The binder covers a surface of a PIG-L family deacetylase where helices, carrying both charged and hydrophobic side chains, lie beside the exposed edge of a β-strand.

The target sequence: MPARKLFSGPDDRRIKRALCIVAHPDDIEFYCGGTVLKMTSRGVMVDFVLATSGDKGARDVSKSRAKVARIREREQEAAAYVMGVKRVAFLRHPDAELVEDLELREELVREIRASKPDVLLTFDPNVSYRYHPDHRVVGRVALDAAWPCARDPLTYPKAGAAHETKEAWCFAGLQPTLEVDVGDVLEAKIEARLAHASQTASPTGLRRRWRFSARVERFHQVDLR

Our starting minibinder: PKSLEEGGKLDFQDPAFKKFLSNEDEDDGKKRIVDFDDDNDEADPKKKRFKEVIDKLLKKALS

Predicted complex (target, then binder):
């Protein structure tokens, strides 16, 4: 049997569908917004799933958590729309309270089967120290949902038809194996991040910082075949 | 993503966008799905308004 070759990056012509599974609004723009833009610019169909709506992320403490969540959802919608994304799902779990459990796993299996991605983009769960607990939970559950669960027709049979995701690209980890130069879409990445107005104290400052710091996106590739 | 590739700067601090952010419609708190499929633009007034707000920001950025 010929050996299967890993994808070379977001420009690999074999990639037709991708799914980002993250914890909070703006996670995608921060970790993989340029990769998403490179994919959508070539006609790759990209979907987003957010486990929470960031309801503890208020700069203005006078706002309720529900109001913060709705503002942040609309900001994420704006970012996704300008990036050319097809679909966004908000699972609406409470911010910073994600539980690694079978309920979340079945939810993510359902999303994976509906999206039918070639590539799953999510958090690397294998970071031992100073790592947001929601990132660790999302990464662990999403990886297990993709392999072995989503491909097994006997596992969660009511969650849609089985699907075989080919690779996961895990960001924020300590052992990257794929670097993506996003310089050609860097200004677009910055504009997508700026849609998160409630999370932006200084748009001018953010543009300056990201022009310096946001040109490369890094992933640990996982072969899921 | 074509307008972003042309280097336009979107003003997400524009009062029209901020007003849009604060005008939350009532919902049931359950899972929310947003689908940007062009087939449903005219059938969903909320999606149409959303696209109009963003398109105005893009038009300003390119002019």
């Amino acid at each position: 049997m010929p050996a299967r070759k890993l994808f070379s990056g977001p420009d690999d012509r074999r990639i037709k569908r991708a799914l980002c599974i993250v914890a909070h609004p703006d996670d995608i723009e921060f970790y993989c917004g340029g990769t998403v833009l490179k994919m959508t610019s070539r006609g790759v169909m990209v979907d987003f799933v957010l486990a929470t709506s960031g309801d503890k992320g208020a700069r203005d403490v006078s706002k309720s958590r529900a109001k913060v969540a709705r503002i942040r959802e609309r900001e994420q919608e704006a970012a996704a729309y300008v990036m050319g994304v097809k679909r966004v799902a908000f699972l609406r779990h409470p911010d910073a309270e994600l539980v690694e459990d079978l309920e979340l796993r079945e939810e993510l299996v359902r999303e994976i089967r509906a999206s039918k991605p070639d590539v799953l983009l999510t958090f690397d769960p294998n970071v031992s120290y100073r790592y947001h607990p929601d990132h660790r939970v999302v990464g662990r559950v999403a990886l297990d949902a993709a392999w072995p669960c989503a491909r097994d027709p006997l596992t969660y049979p009511k969650a849609g038809a089985a699907h075989e995701t080919k690779e996961a690209w895990c960001f924020a980890g300590l052992q990257p194996t794929l670097e993506v130069d996003v310089g050609d879409v860097l200004e677009a990445k910055i504009e997508a991040r700026l849609a998160h107005a409630s999370q932006t104290a200084s748009p001018t400052g953010l543009r300056r910082r990201w022009r310096f710091s946001a040109r490369v996106e890094r992933f640990h590739q996982v072969d899921l075949r | 993503p074509k307008s972003l590739e042309e280097g336009g700067k979107l003003d997400f601090q524009d009062p029209a966008f901020k007003k849009f952010l604060s005008n939350e419609d009532e919902d049931d708190g359950k899972k929310r799905i947003v689908d940007f499929d062009d087939d449903n633009d005219e059938a969903d007034p909320k999606k149409k308004r959303f696209k109009e707000v963003i398109d105005k920001l893009l038009k300003k950025a390119l002019s």

Every structure and outcome here is a model's prediction, and none comes from an experiment. Mutations are always in the binder, and we compare each candidate with the template, the best design so far.

## K2F and G7I

Does the binder do better or worse with K2F and G7I? Far better, by prediction. Neither K2, in the opening loop, nor G7, in helix 1, has a steady partner. Now F2 lies against target Y81 and V82, and I7 against target V82 and A188. Burying this hydrophobic patch probably helps, though we cannot divide the credit. Both mutations enter the template.

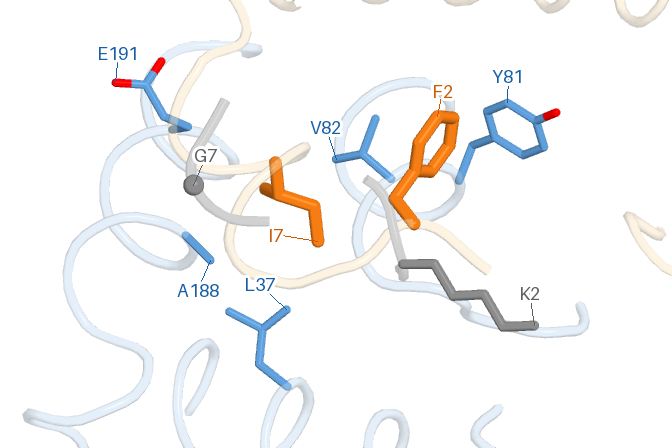
K2F and G7I near target Y81, V82 and A188, with old side chains gray, new ones orange and target residues blue. Only one of the repeated predictions is pictured each time, with dashes for its possible hydrogen bonds; the text goes by what most predictions agree on, which may be fewer bonds.

## G8R and G29Q

Say we introduce G8R and G29Q: gain, loss or no real change? A predicted loss. R8, in helix 1, reaches target E187, and Q29, in a loop, makes a backbone hydrogen bond to target R92. But binder K30 loses its own bond to R92, and binder D27 its salt bridge to target R70. Replacing glycine may distort that loop, although either mutation could be responsible.

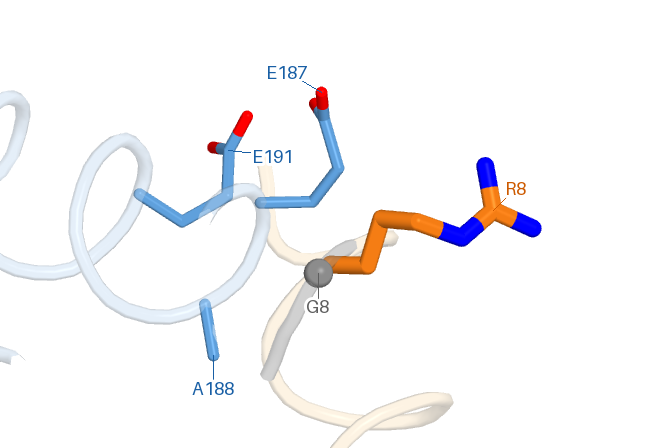
G8R beside target E187, A188 and E191.

## D27Q and V34I

Would you call D27Q with V34I a gain or a loss? Seemingly a large loss, in the model. Neutral Q27 gives up the loop's salt bridges to target R70 and R92. I34, in the binder's strand, keeps the backbone pairing with target V88 and adds packing against target V88 and F90. The missing charge is a plausible cause, but this pair cannot isolate it.

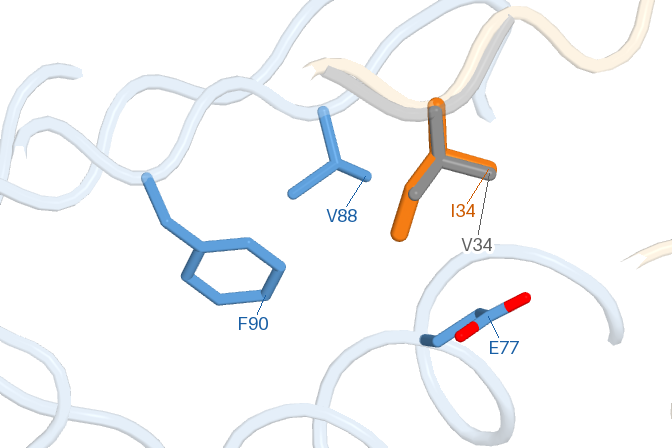
V34I beside target E77, V88 and F90.

## D27S

Is there any binding penalty from D27S? Yes, a penalty is predicted. Serine hydrogen-bonds to target R92 but cannot reproduce aspartate's salt bridges to target R70 and R92. With only one mutation, we can more safely infer that these arginines favor a negative partner.

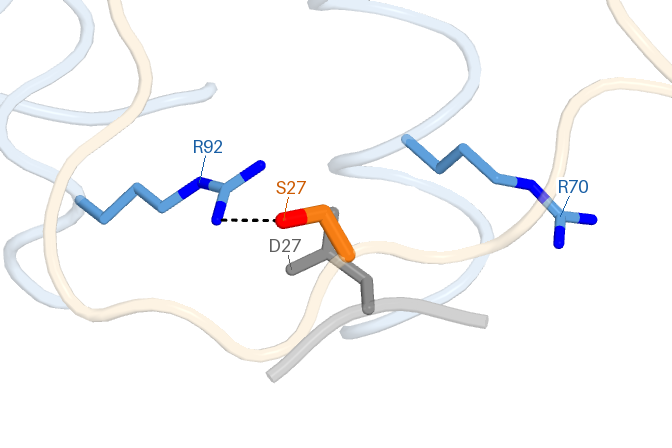
D27S beside target R70 and R92.

## V34E

What does V34E do to binding? Predicted binding becomes much weaker. The backbone still pairs with target V88, but a carboxylate now sits next to target E77, where valine offers an uncharged surface. Repulsion is the likely explanation, and binder D27 also loses its bridge to target R70.

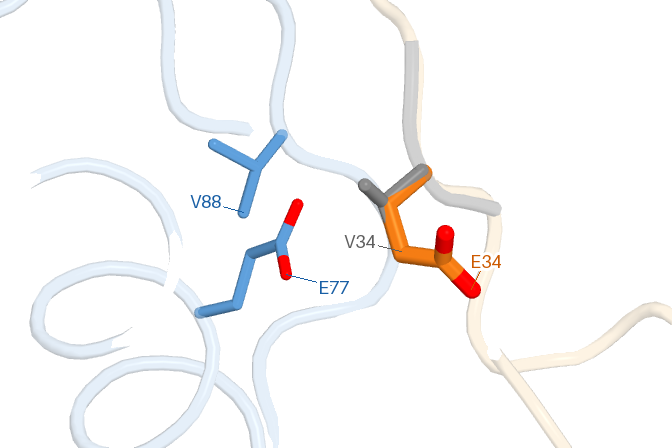
V34E beside target E77 and V88.

## L21F and V34I

Suppose we order L21F with V34I: does it bind better or worse? Far worse, the model says. In helix 2, F21 still rests on target R74 and E75 but lacks leucine's backbone hydrogen bond to R74, and binder E24 loses its salt bridge to target K67. I34 keeps valine's contacts. Both candidates containing V34I fare badly, which casts suspicion on it without proving anything.

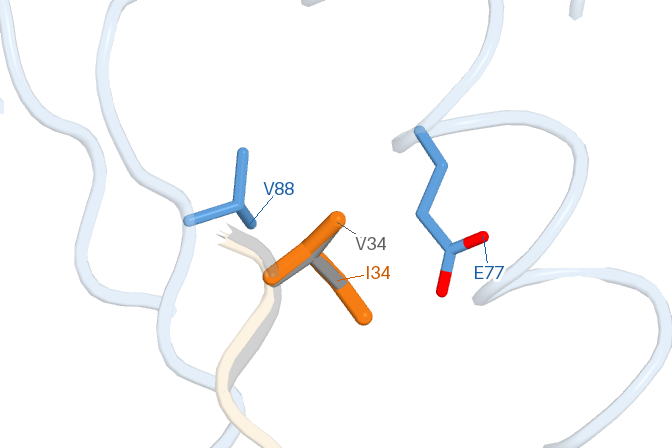
V34I with target E77 and V88.

## F2K and Q13N

If we build in F2K and Q13N, do we gain, lose or stay level? We lose predicted binding. K2 still touches target Y81 and V82, though lysine probably covers them less well than an aromatic ring. The shorter N13, in a loop, only grazes target P203, so both mutations may contribute.

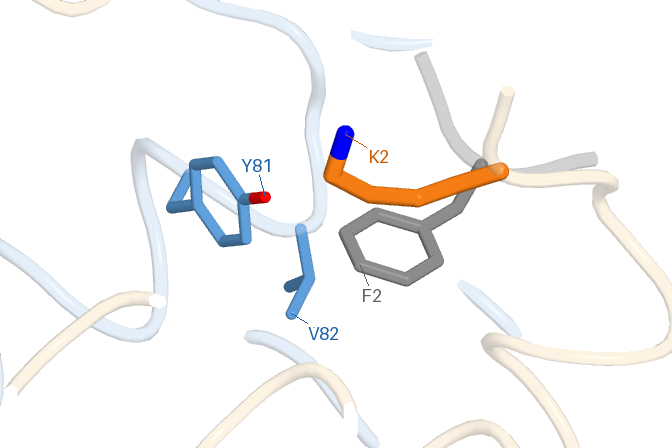
F2K beside target Y81 and V82.

## F2K and K31H

In your view, is F2K with K31H a gain or a loss? Apparently a loss, and a large one as computed. K2 hydrogen-bonds to target Y81, but the ring is gone. Just before the strand, H31 trades lysine's salt bridge with target E111 for a hydrogen bond to target E107, while binder D27 loses its bridge to target R70. Losing these charge pairs may add to any cost at position 2.

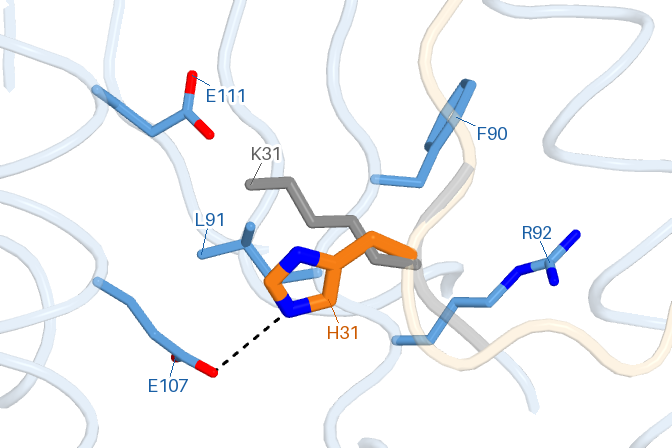
K31H near target L91, E107 and E111.

## I7W and E24Q

Do we pay a penalty for I7W with E24Q? Yes, a heavy one in the prediction. W7 meets target V82 and A188 just as isoleucine does, while Q24, in a loop, forfeits the salt bridge to target K67. The bulky ring, the missing charge or both could be at fault.

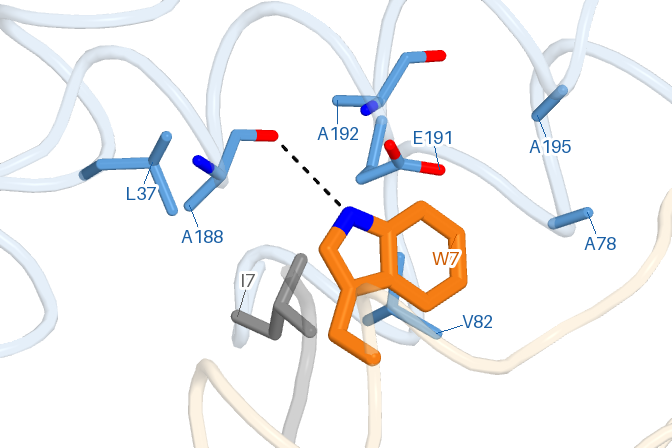
I7W near target V82, A188 and E191.

## I54F

What consequence does I54F have? Modelled binding is essentially unchanged. In helix 3, isoleucine touches target Y81, and phenylalanine also reaches target A78 and V82. However, binder L10 leaves target V82 and binder K51 leaves target Y81, so the changes may cancel. The template keeps I54.

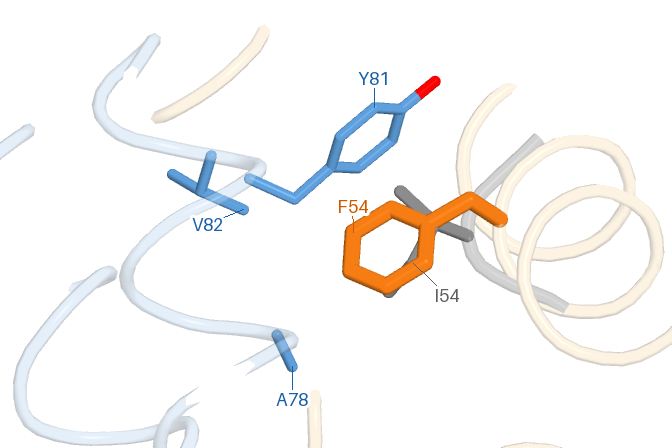
I54F beside target A78, Y81 and V82.

## K30I and R32P

Is binding better or worse with K30I and R32P? It is predicted to be far worse. In the loop, I30 preserves the backbone bond to target R92. In the strand, P32 loses arginine's salt bridge to target E77 and its backbone pairing with target F90. Proline has no amide hydrogen and suits strands poorly, so it is the likelier culprit. Flanking salt bridges to target K86, R92 and E111 disappear too.

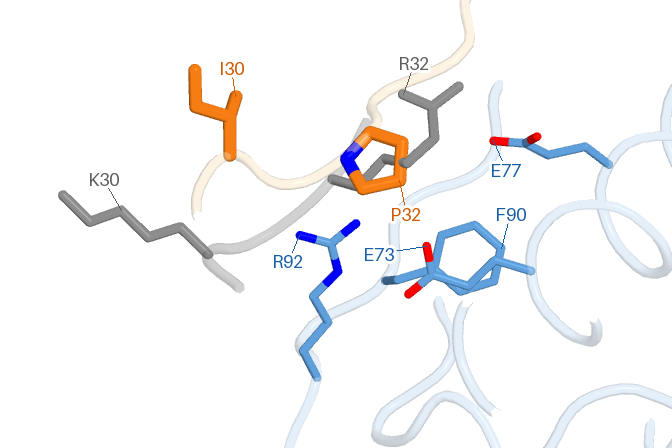
K30I and R32P near target E77, F90 and R92.

## S22E and K46R

Say we engineer in S22E and K46R: gain, loss or neither? A predicted gain. S22, in helix 2, merely brushes target R74, whereas E22 forms salt bridges with target K63 and K67. K46, in helix 3, has no steady partner, whereas R46 pairs with target E73 and E77 and leans on target R74. These attractions seem to outweigh R46's closeness to the target's positive R70, R74 and R92. Neither mutation is tested alone, and both join the template.

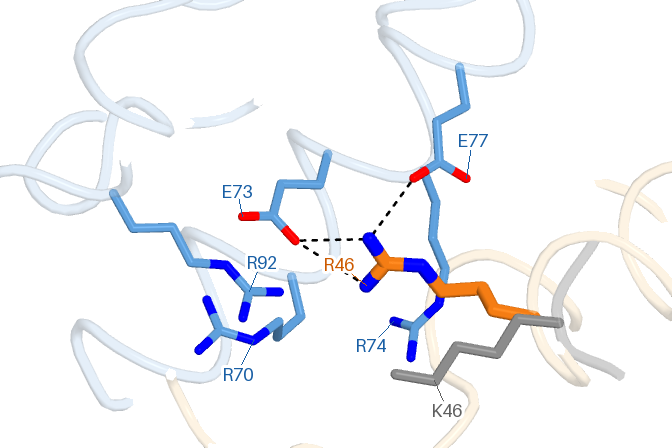
K46R among target R70, E73, R74, E77 and R92.

## F50L

Would you judge F50L a gain or a loss? Seemingly a gain, as modelled. From helix 3, leucine touches the same target residues as phenylalanine, E77, A78 and Y81, so its own contacts do not explain the result. Perhaps the smaller side chain lets its neighbors settle, since binder V34 now packs against target V88 and binder I54 against target V82. We carry L50 forward.

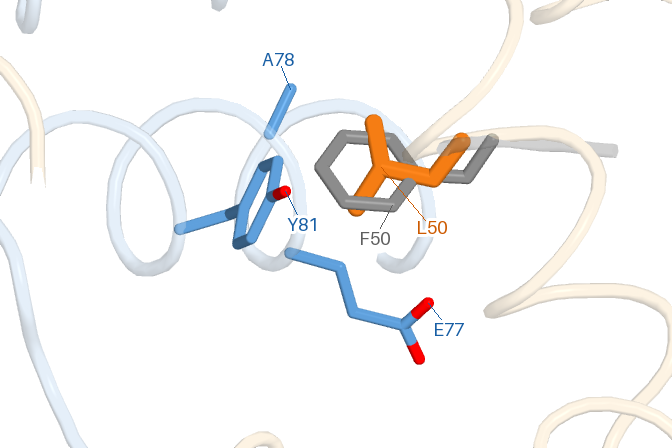
F50L beside target E77, A78 and Y81.

## L50I

Does L50I carry a binding penalty? None is predicted, and no bonus either. Isoleucine keeps target E77 and Y81 but misses A78, while binder R46 adds packing against target E77. The site appears to tolerate either shape, and L50 stays.

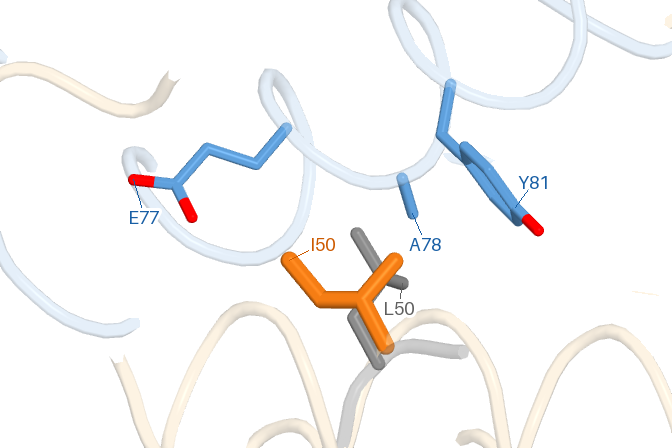
L50I beside target E77, A78 and Y81.

## L21F

What happens to binding with L21F alone? It is computed to become weaker. Packing against target R74 and E75 remains, but the backbone hydrogen bond to R74 again disappears, and binder E22 loses its bridge to target K67. The larger ring may nudge helix 2 out of position.

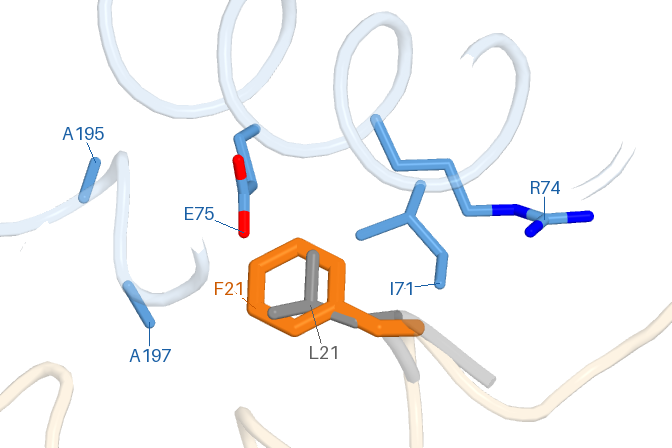
L21F near target I71, R74 and E75.

## L4V and F20W

Should we expect better or worse binding from L4V with F20W? Neither: the prediction is about the same. Position 4, in helix 1, still touches target V185, and position 20, in helix 2, still lies against target R74. Both swaps preserve the character of the side chain, which may explain the tolerance. We keep the template.

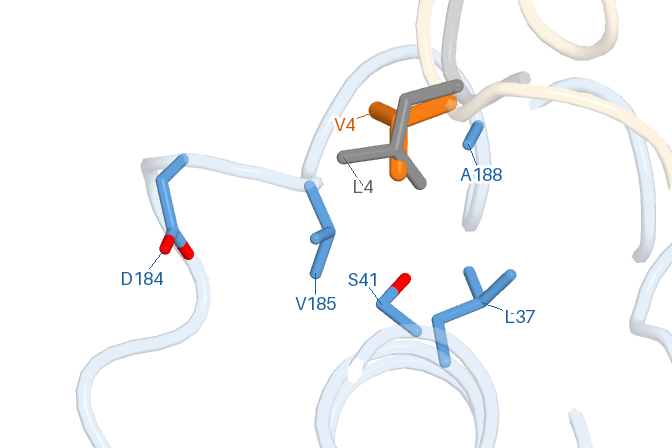
L4V near target D184, V185 and A188.

## What this surface asks for

The best design overall carries K2F, G7I, S22E, K46R and F50L, and is predicted to bind far better than the start.

Its sequence: PFSLEEIGKLDFQDPAFKKFLENEDEDDGKKRIVDFDDDNDEADPRKKRLKEVIDKLLKKALS

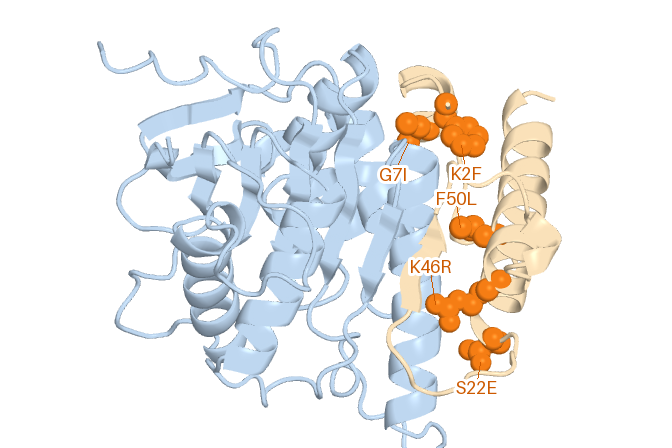
The final complex, with the target pale blue, the binder pale orange and side chains that differ from the start as orange spheres.

The predictions favor hydrophobic cover over target Y81, V82 and A188, with phenylalanine at binder position 2, isoleucine at 7, and leucine or isoleucine at 50. Binder F12, F17 and F36 also pack into the interface, though no candidate tests them. Along target V88 and F90, the favored binder keeps an intact strand, with arginine at 32 and a small, uncharged valine at 34.

Around this core, the predictions favor complementary charges: binder D27 facing target R70 and R92, binder E22 and E24 facing target K67, binder K31 facing target E111, and binder R46 facing target E73 and E77. Of these, only position 27 is tested alone. The predictions argue against removing its charge, placing an acid at 34 or putting phenylalanine at 21, and probably against proline in the strand. Extra aromatic bulk at 54 brings no expected benefit, a reminder to weigh each new contact against those it displaces.